Designing a minibinder for an Enterococcus MarR-type protein

How do you cover a surface where oily, polar and charged groups sit side by side? Burying a hydrophobic patch is usually favorable, but its polar neighbors may lose their water too, and they then need new partners. That is the problem posed by this site on an HTH marR-type domain-containing protein from Enterococcus. Every structure, gain, loss and tie below is a computational estimate, not a measurement.

The target sequence: MTEDIGMLIKQLYDAKEKRANEQLKSFDLTFSQFRILIYLHEQLEPTSMKAVEREFSLTQQTVAGLVKRLESKGFLYTKESPTDKRAKEIRLTEKGEASYQEAAGAYYQAQTSLTKGLSAAEEMELQRMLKILLNNMSSVVE

The starting design, a 66-residue minibinder: MEFTPEEALDFLRKAVEEAKESGHLKGSDLFYLMKDLLEMVDDGDDIDEDEIIDAARQYARRLASQ

The predicted pose of the binder on its target:
């Protein structure tokens, strides 16, 4: 019984994604909602709707829907910009920041369990081999 | 491209399945949005039909530009 490396990679990706989604669900977050919270958490300044549209390459209507759902869950709020009353700023609430912190911890912990049972040397060798595979599949000319 | 809400939903399901099967999946934020919308629908959440249609249109445009 021979296992294809490509099939193993697909199975591993699917398992990793399923596990991540299960963790985020326990925090009342979808993956795209979580990515918005990550982005807002990383910004030093208040974030605009346009900034989110640009960062995520999504339409205004799509971003409005995402923001509305996060706002209805109490994770963020919008308010008029003090410098332009027609622009809206997006800010995390205390609940949003706390939910981000808990979800990020669980999400990244679940991701690091991938290499449980490997030594540090084995992990480094695996990383090296995976980078070779990535380079082979990304290159037009070898 | 014009979609009824049902057509858009069917298109998104097919698009997500094909991306998973091909291994061509990019970490595009549109893909994650499509997956999230489908999951919310499957969970019985009340999703604005215009959001589903917009996502389908946006993905169809990206396919046409490839």
């Amino acid at each position: 019984m021979t296992e294809d490396i490509g099939m193993l990679i697909k199975q591993l990706y699917d398992a990793k994604e399923k596990r991540a989604n299960e963790q985020l669900k326990s925090f009342d977050l979808t993956f795209s909602q979580f990515r918005i919270l990550i982005y807002l958490h990383e910004q030093l300044e208040p974030t605009s709707m346009k900034a989110v549209e640009r960062e995520f390459s999504l339409t205004q209507q799509t971003v409005a829907g995402l923001v509305k759902r996060l706002e209805s869950k109490g994770f963020l709020y919008t308010k008029e910009s003090p410098t332009d009353k027609r622009a809206k700023e997006i800010r995390l609430t205390e609940k949003g920041e706390a939910s981000y912190q808990e979800a990020a911890g669980a999400y990244y912990q679940a991701q690091t369990s991938l290499t449980k049972g490997l030594s540090a040397a084995e992990e480094m060798e695996l990383q090296r081999m995976l980078k070779i595979l990535l380079n082979n599949m990304s290159s037009v000319v070898e | 491209m014009e979609f009824t809400p049902e057509e858009a939903l069917d298109f998104l399901r097919k698009a997500v399945e094909e991306a998973k099967e091909s291994g061509h999946l990019k970490g595009s934020d549109l893909f994650y949005l499509m997956k999230d919308l489908l999951e919310m629908v499957d969970d019985g959440d009340d999703i604005d039909e215009d959001e589903i249609i917009d996502a389908a249109r946006q993905y169809a445009r990206r396919l046409a530009s490839q």

The binder meets the target mainly through its second and third helices. Each round makes one or more substitutions in the binder and compares the variant with the current lead, the best design so far.

Round 1. Is Leu33Ala predicted to make a better, worse or equivalent binder? Result: a better one. In the binder's second helix, Leu33 rests against target Thr62 and Leu66, whereas alanine only grazes target Ser32 and Thr62. Binder Tyr32 gains contact with target Ser32, while binder Asp36 and Gln58 lose hydrogen bonds to target Ser32 and Ser57, respectively. The contacts alone do not explain the gain, though a smaller side chain may let the helix settle more comfortably. Ala33 carries forward.

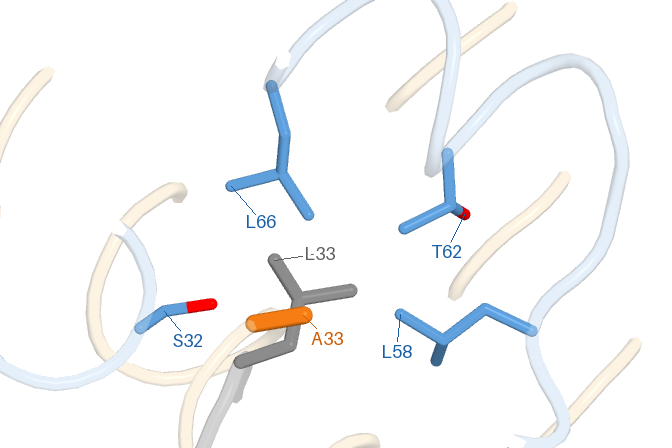
Leu33Ala beside target Ser32, Leu58, Thr62 and Leu66, with the old side chain in gray, the new one in orange and the target's residues in blue. Dashes in these pictures mark polar contacts in a single prediction; the text counts only contacts that most of the models share.

Round 2. Would the Asp29Phe variant lose grip on the target? Result: no, its predicted grip tightens. Asp29, also in the second helix, forms a salt bridge with target Arg35 and touches target Phe56. The ring gives up the bridge but lies against target Ser32, Arg35, Ile36, Phe56 and Leu58, and binder Asp36 recovers its hydrogen bonds to target Ser32. In this setting, broader packing seems to make up for the lost charge pair. Phe29 joins the lead.

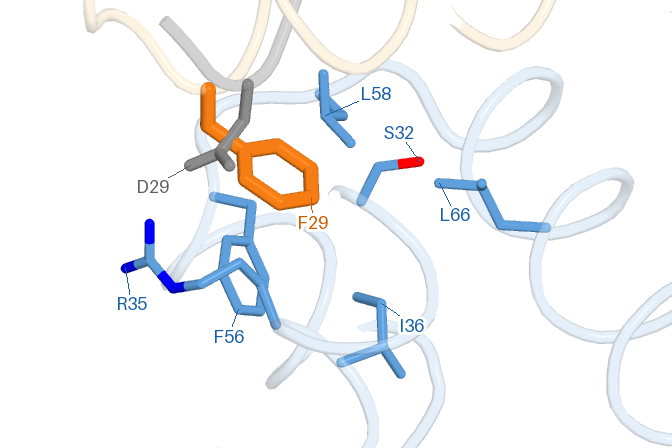
Asp29Phe among target Ser32, Arg35, Ile36, Phe56 and Leu58.

Round 3. What would you expect Lys26Ala + Ser65Ala to do to binding? Result: strengthen it, according to the prediction. Lys26, in a binder loop, pairs with target Asp14 but also sits near the like charge of target Lys10. Alanine drops both interactions and keeps the contact with target Tyr13. Binder position 65, in the third helix, has no lasting contact with either side chain. Relief of repulsion or a steadier helix could be responsible, and the two cannot be separated. Both substitutions stay.

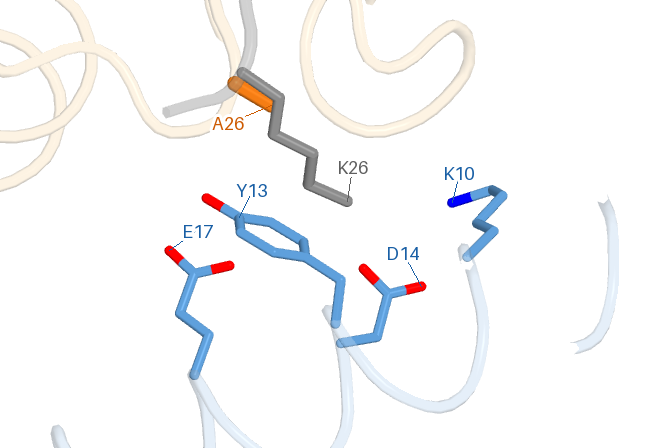
Lys26Ala with target Lys10, Tyr13, Asp14 and Glu17.

Round 4. Would Asp36Ser count as an affinity-maturing change? Result: no, predicted affinity erodes sharply. From the second helix, Asp36 hydrogen-bonds to target Thr30 and to both the side chain and backbone of target Ser32. With serine, the binder has no reliable modelled placement. Serine is probably too short to serve this polar cluster. The lead keeps Asp36.

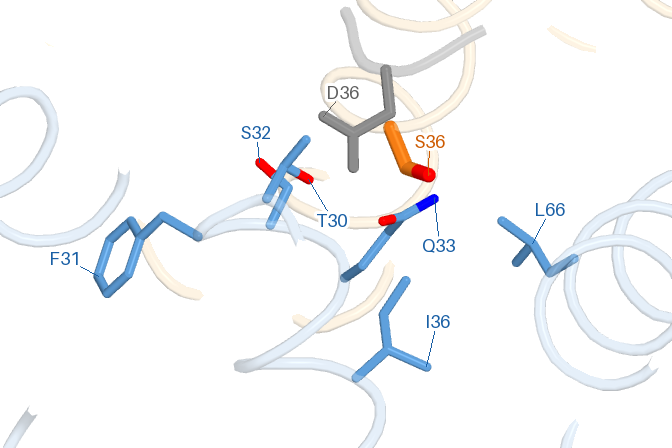
Asp36Ser near target Thr30, Ser32, Gln33 and Leu66.

Round 5. Is Glu51Tyr better, worse or equivalent? Result: a far worse binder, by prediction. Glu51 reaches from the third helix to form a salt bridge with target Arg69. Tyrosine replaces that charge with a bulky neutral ring, and no trustworthy arrangement of the complex emerges. The lost bridge, the added bulk or both may be to blame. Glu51 remains.

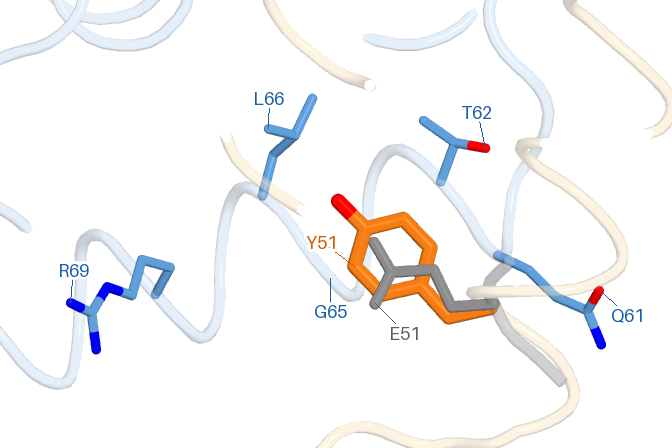
Glu51Tyr near target Gln61, Thr62, Gly65 and Arg69.

Round 6. Would Met40Ala + Arg62Phe loosen the binder's hold? Result: no, the modelled hold tightens. Met40, in the second helix, leans on target Arg69, which alanine scarcely reaches. In the third helix, Arg62 hydrogen-bonds to the backbone of target Ser57, while phenylalanine finds no regular partner. A few other contacts fade, but binder Ala33 now meets target Leu58, and binder Asp36 gains a hydrogen bond to target Gln33 and contact with target Leu66. The benefit may lie in that reseating, though neither substitution can claim it alone. Both enter the lead.

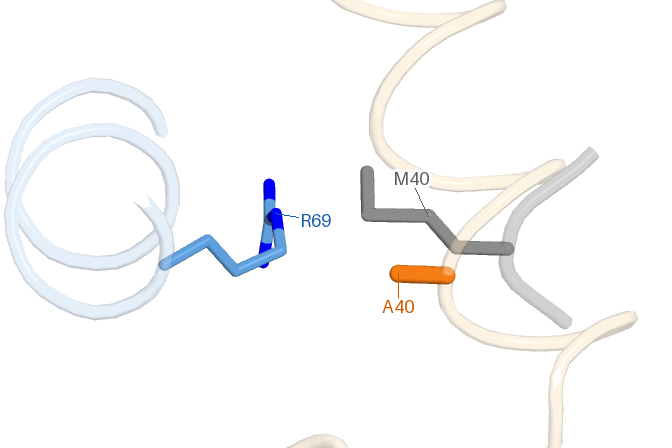
Met40Ala beside target Arg69.

Round 7. What, if anything, should Asp50Tyr do to binding strength? Result: probably nothing, as the prediction is about level. Asp50, in the third helix, only brushes target Gln61, and tyrosine makes no persistent contact. A ring seems to add little with nothing to lie against. The lead is unchanged.

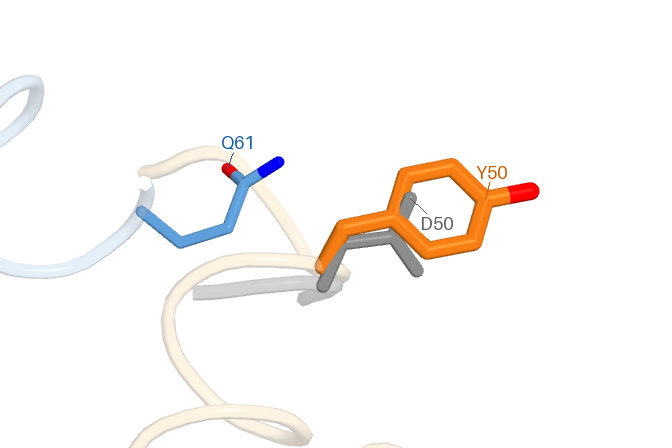
Asp50Tyr near target Gln61.

Round 8. Does Ser22Thr mature affinity? Result: no, computed affinity stays about flat. Ser22, in the first helix, has no stable contact with the target, and threonine just grazes target Lys10. An extra methyl group at the fringe apparently matters little, and the lead keeps serine.

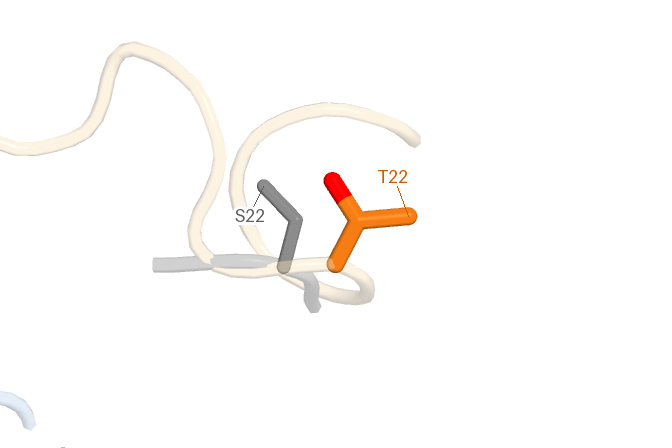
Ser22Thr, with no target residue close enough to be drawn.

Round 9. How does Glu21Phe rate: better, worse or equivalent? Result: roughly equivalent in predicted binding. The backbone of Glu21, in the first helix, hydrogen-bonds to target Lys10. Phenylalanine loses that bond and makes no lasting replacement, suggesting that the bond contributes little. Glu21 stays.

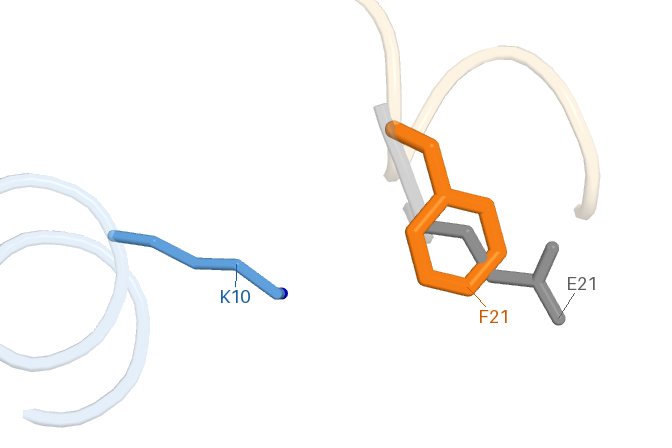
Glu21Phe near target Lys10.

Round 10. If Ala33Lys were made, would the grip slacken? Result: yes, the predicted grip loosens greatly. Ala33 now nestles against target Leu58, and with lysine the binder cannot be placed with confidence. A long, charged side chain probably finds neither room nor a countercharge here. The lead retains alanine.

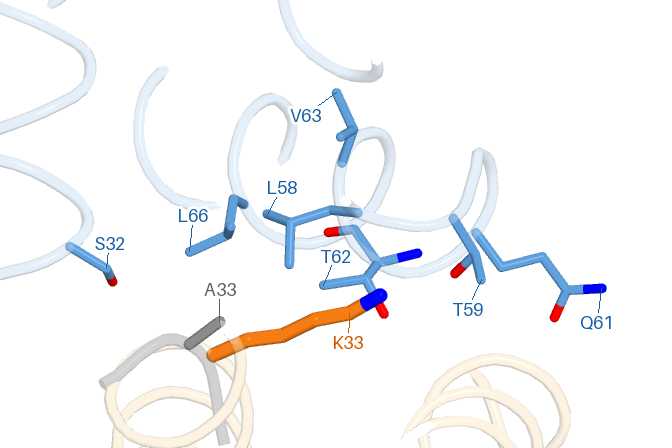
Ala33Lys laid onto the earlier design's pose, among target Ser32, Leu58, Thr62 and Leu66.

Round 11. What would you expect from Tyr32Ile + Asp36Gln? Result: probably little change in computed binding. Tyr32, in the second helix, hydrogen-bonds to target Tyr13 and lies against target Glu17 and Phe31. Isoleucine instead meets target Ser32, Arg35 and Ile36. Asp36 bonds to target Thr30 and Gln33 and by now has a salt bridge with target Arg69, while glutamine hydrogen-bonds to that arginine and the backbone of target Leu66. The binder shifts, bringing its first helix against target Lys10 and parting its Ala33 from target Leu58. This looks like an even trade between two arrangements, and neither substitution is kept.

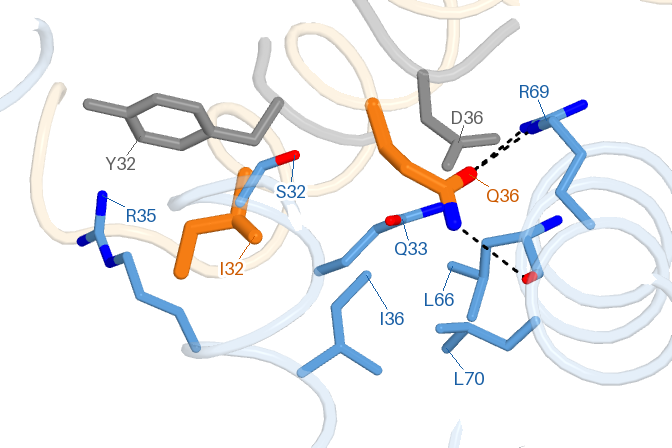
Tyr32Ile + Asp36Gln with target Ser32, Gln33, Arg35, Ile36, Leu66 and Arg69.

Round 12. Would Phe31Pro raise affinity? Result: no, predicted affinity is about the same. Binder Phe31 only skims target Glu17. Proline loses that touch, and binder Asp36 no longer rests on target Thr30. Proline often disrupts helices, but may be tolerated this close to the start of the second one. The lead keeps phenylalanine.

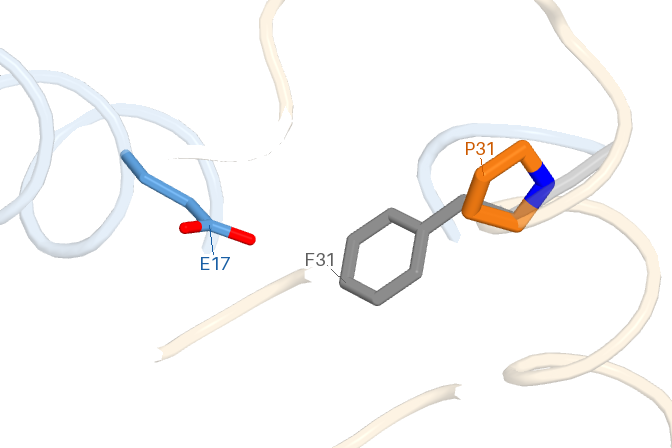
Phe31Pro near target Glu17.

Round 13. Does Ala26Lys + Tyr32Phe + Ala33Gly + Asp46Gln give a better, worse or equivalent binder? Result: a far worse one, as predicted binding goes. In the lead, binder Ala26 and Tyr32 both hydrogen-bond to target Tyr13, Ala33 touches target Leu58, and the loop residue Asp46 grazes target Lys68. The variant has no dependable placement. Removing the tyrosine hydroxyl, putting flexible glycine in a helix and restoring the lysine could each hurt, but no culprit is isolated. All four are dropped.

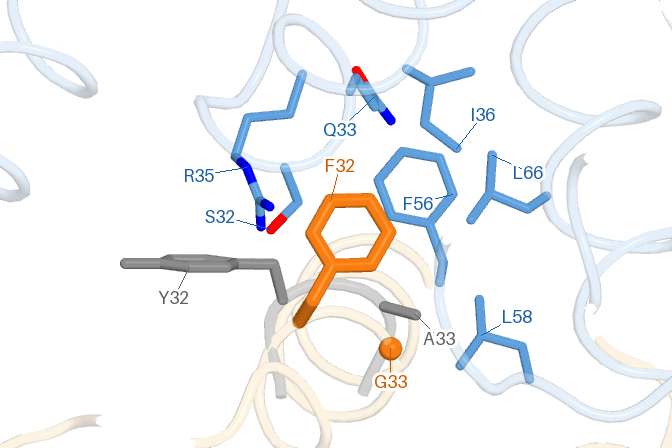
Tyr32Phe and Ala33Gly with target Ser32, Arg35, Phe56, Leu58 and Leu66.

Round 14. Would Glu21Ile + Leu37Ala cost the binder its grip? Result: yes, the modelled grip loosens a great deal. Isoleucine loses the backbone hydrogen bond to target Lys10, but phenylalanine did so without penalty. Binder position 37, in the second helix, hardly reaches target Arg69 with either side chain. Binder Gln58 loses a bond to the backbone of target Thr59, while binder Tyr32 and Ala33 gain backbone bonds to target Ser32. These changes do not readily explain so large a drop. Leu37 may support the binder's own fold, though it is not tested alone. The lead stands.

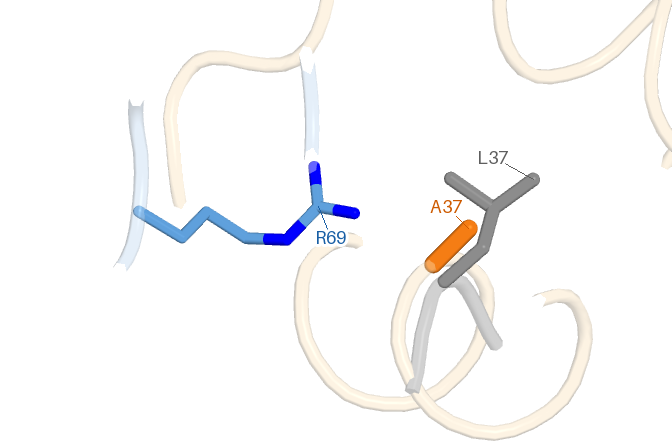
Leu37Ala near target Arg69.

Round 15. What should Ser22Thr + His24Ala + Phe29Asp + Leu30Ile do to binding? Result: probably strengthen it, going by the prediction. Thr22 again just grazes target Lys10, and binder loop position 24 has no steady partner before or after. Asp29 trades the ring's broad packing for its original salt bridge with target Arg35, still touching target Phe56. Next door, Ile30 packs against target Leu58, which Leu30 scarcely reached, and binder Gln58 now contacts that leucine too. Isoleucine may take over some of the ring's job, so the better residue at binder position 29 could depend on its neighbors. The gain belongs to the set, and all four carry forward.

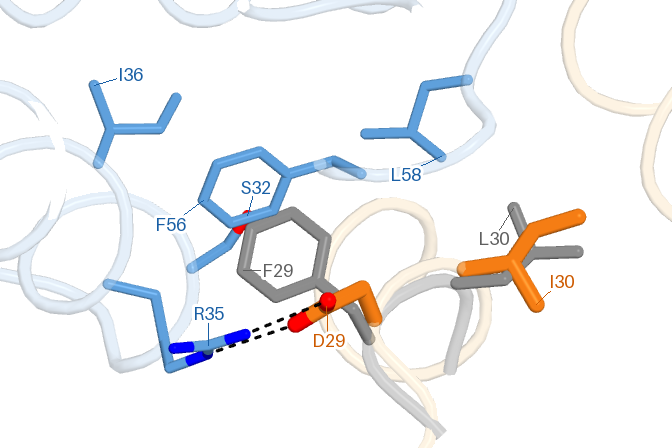
Phe29Asp and Leu30Ile with target Ser32, Arg35, Ile36, Phe56 and Leu58.

Round 16. Is Lys20Glu + Ala33Ile affinity-maturing? Result: no, computed affinity falls steeply. Lys20, in the first helix, only brushes target Lys10, and glutamate makes no lasting contact. Ile33 adds target Leu66 to alanine's contact with target Leu58. Meanwhile, binder Asp36 swaps its bond with target Gln33 for one with target Ser32, and binder Glu21 lets go of target Lys10. Extra bulk may nudge the helix out of place, consistent with round 1, although the charge reversal could contribute. Neither is adopted.

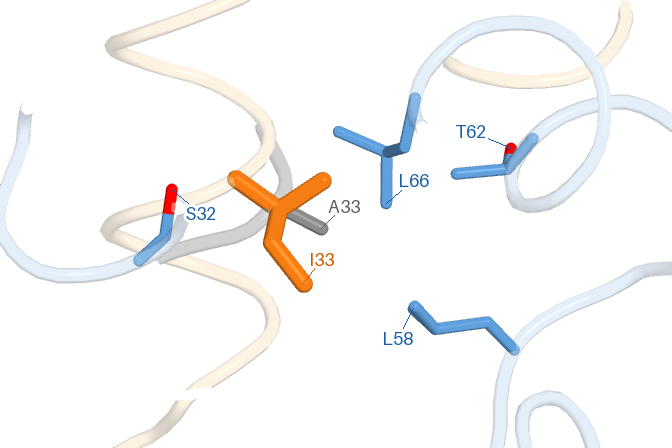
Ala33Ile among target Ser32, Leu58, Thr62 and Leu66.

Round 17. Is Ala33Gly + Gln58Ala better, worse or equivalent? Result: far worse in predicted binding. Glycine removes the methyl group that meets target Leu58. Binder Gln58, in the third helix, lies against target Leu58 and Thr59 and hydrogen-bonds to target Thr59 and Thr62, which an alanine side chain cannot do. No convincing complex is found. Both substitutions remove support from the same target patch, and either might be responsible. The lead is unchanged.

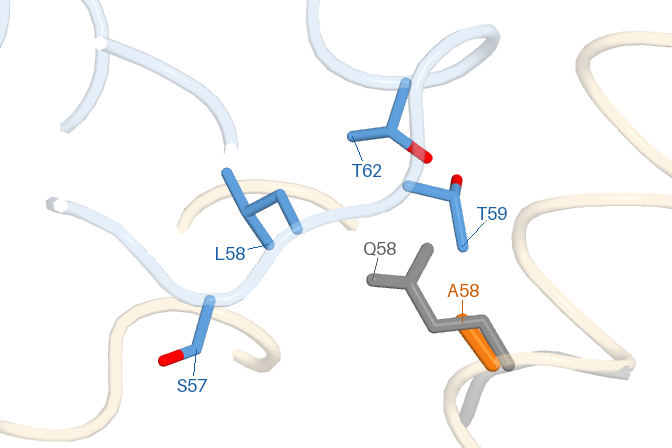
Gln58Ala laid onto the earlier design's pose, with target Ser57, Leu58, Thr59 and Thr62.

The best design overall comes from round 15. It has a confidently modelled interface and is predicted to bind far better than the start. Relative to that start, it carries Ser22Thr + His24Ala + Lys26Ala + Leu30Ile + Leu33Ala + Met40Ala + Arg62Phe + Ser65Ala.

Its sequence: MEFTPEEALDFLRKAVEEAKETGALAGSDIFYAMKDLLEAVDDGDDIDEDEIIDAARQYARFLAAQ

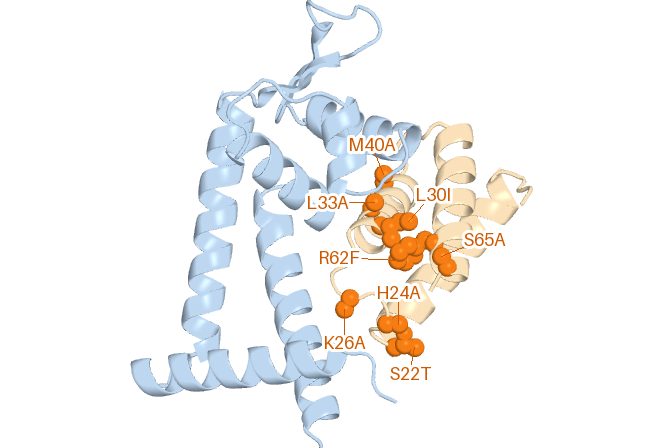
The whole final complex, with the target in pale blue, the binder in pale orange and side chains that differ from the start as orange spheres.

What does this target want? The predictions favor a close-fitting second helix with well-placed polar groups. The clearest preferences in the binder are a small alanine at 33 against target Leu58, aspartate at 36 reaching target Thr30, Gln33 and Arg69, and glutamate at 51 pairing with that same arginine. Glutamine at 36 holds level alongside Ile32, in a shifted pose.

Less directly tested support comes from binder Tyr32 at target Tyr13 and Phe31, binder Lys35 at target Glu17, and binder Asp54 and Gln58 around target Thr59. Binder position 29 accepts either a ring or an acid facing target Arg35, with the acid accompanied by Ile30 in the best design. Alanines at binder positions 26 and 40 belong to favorable combinations.

The predictions argue against lysine or leucine at binder position 33, serine at 36 and tyrosine at 51. Glycine or isoleucine at 33 and alanine at 37 or 58 also deserve caution, though they appear only in combinations. Adding rings at the binder's edge, at 21 or 50, brings no predicted benefit.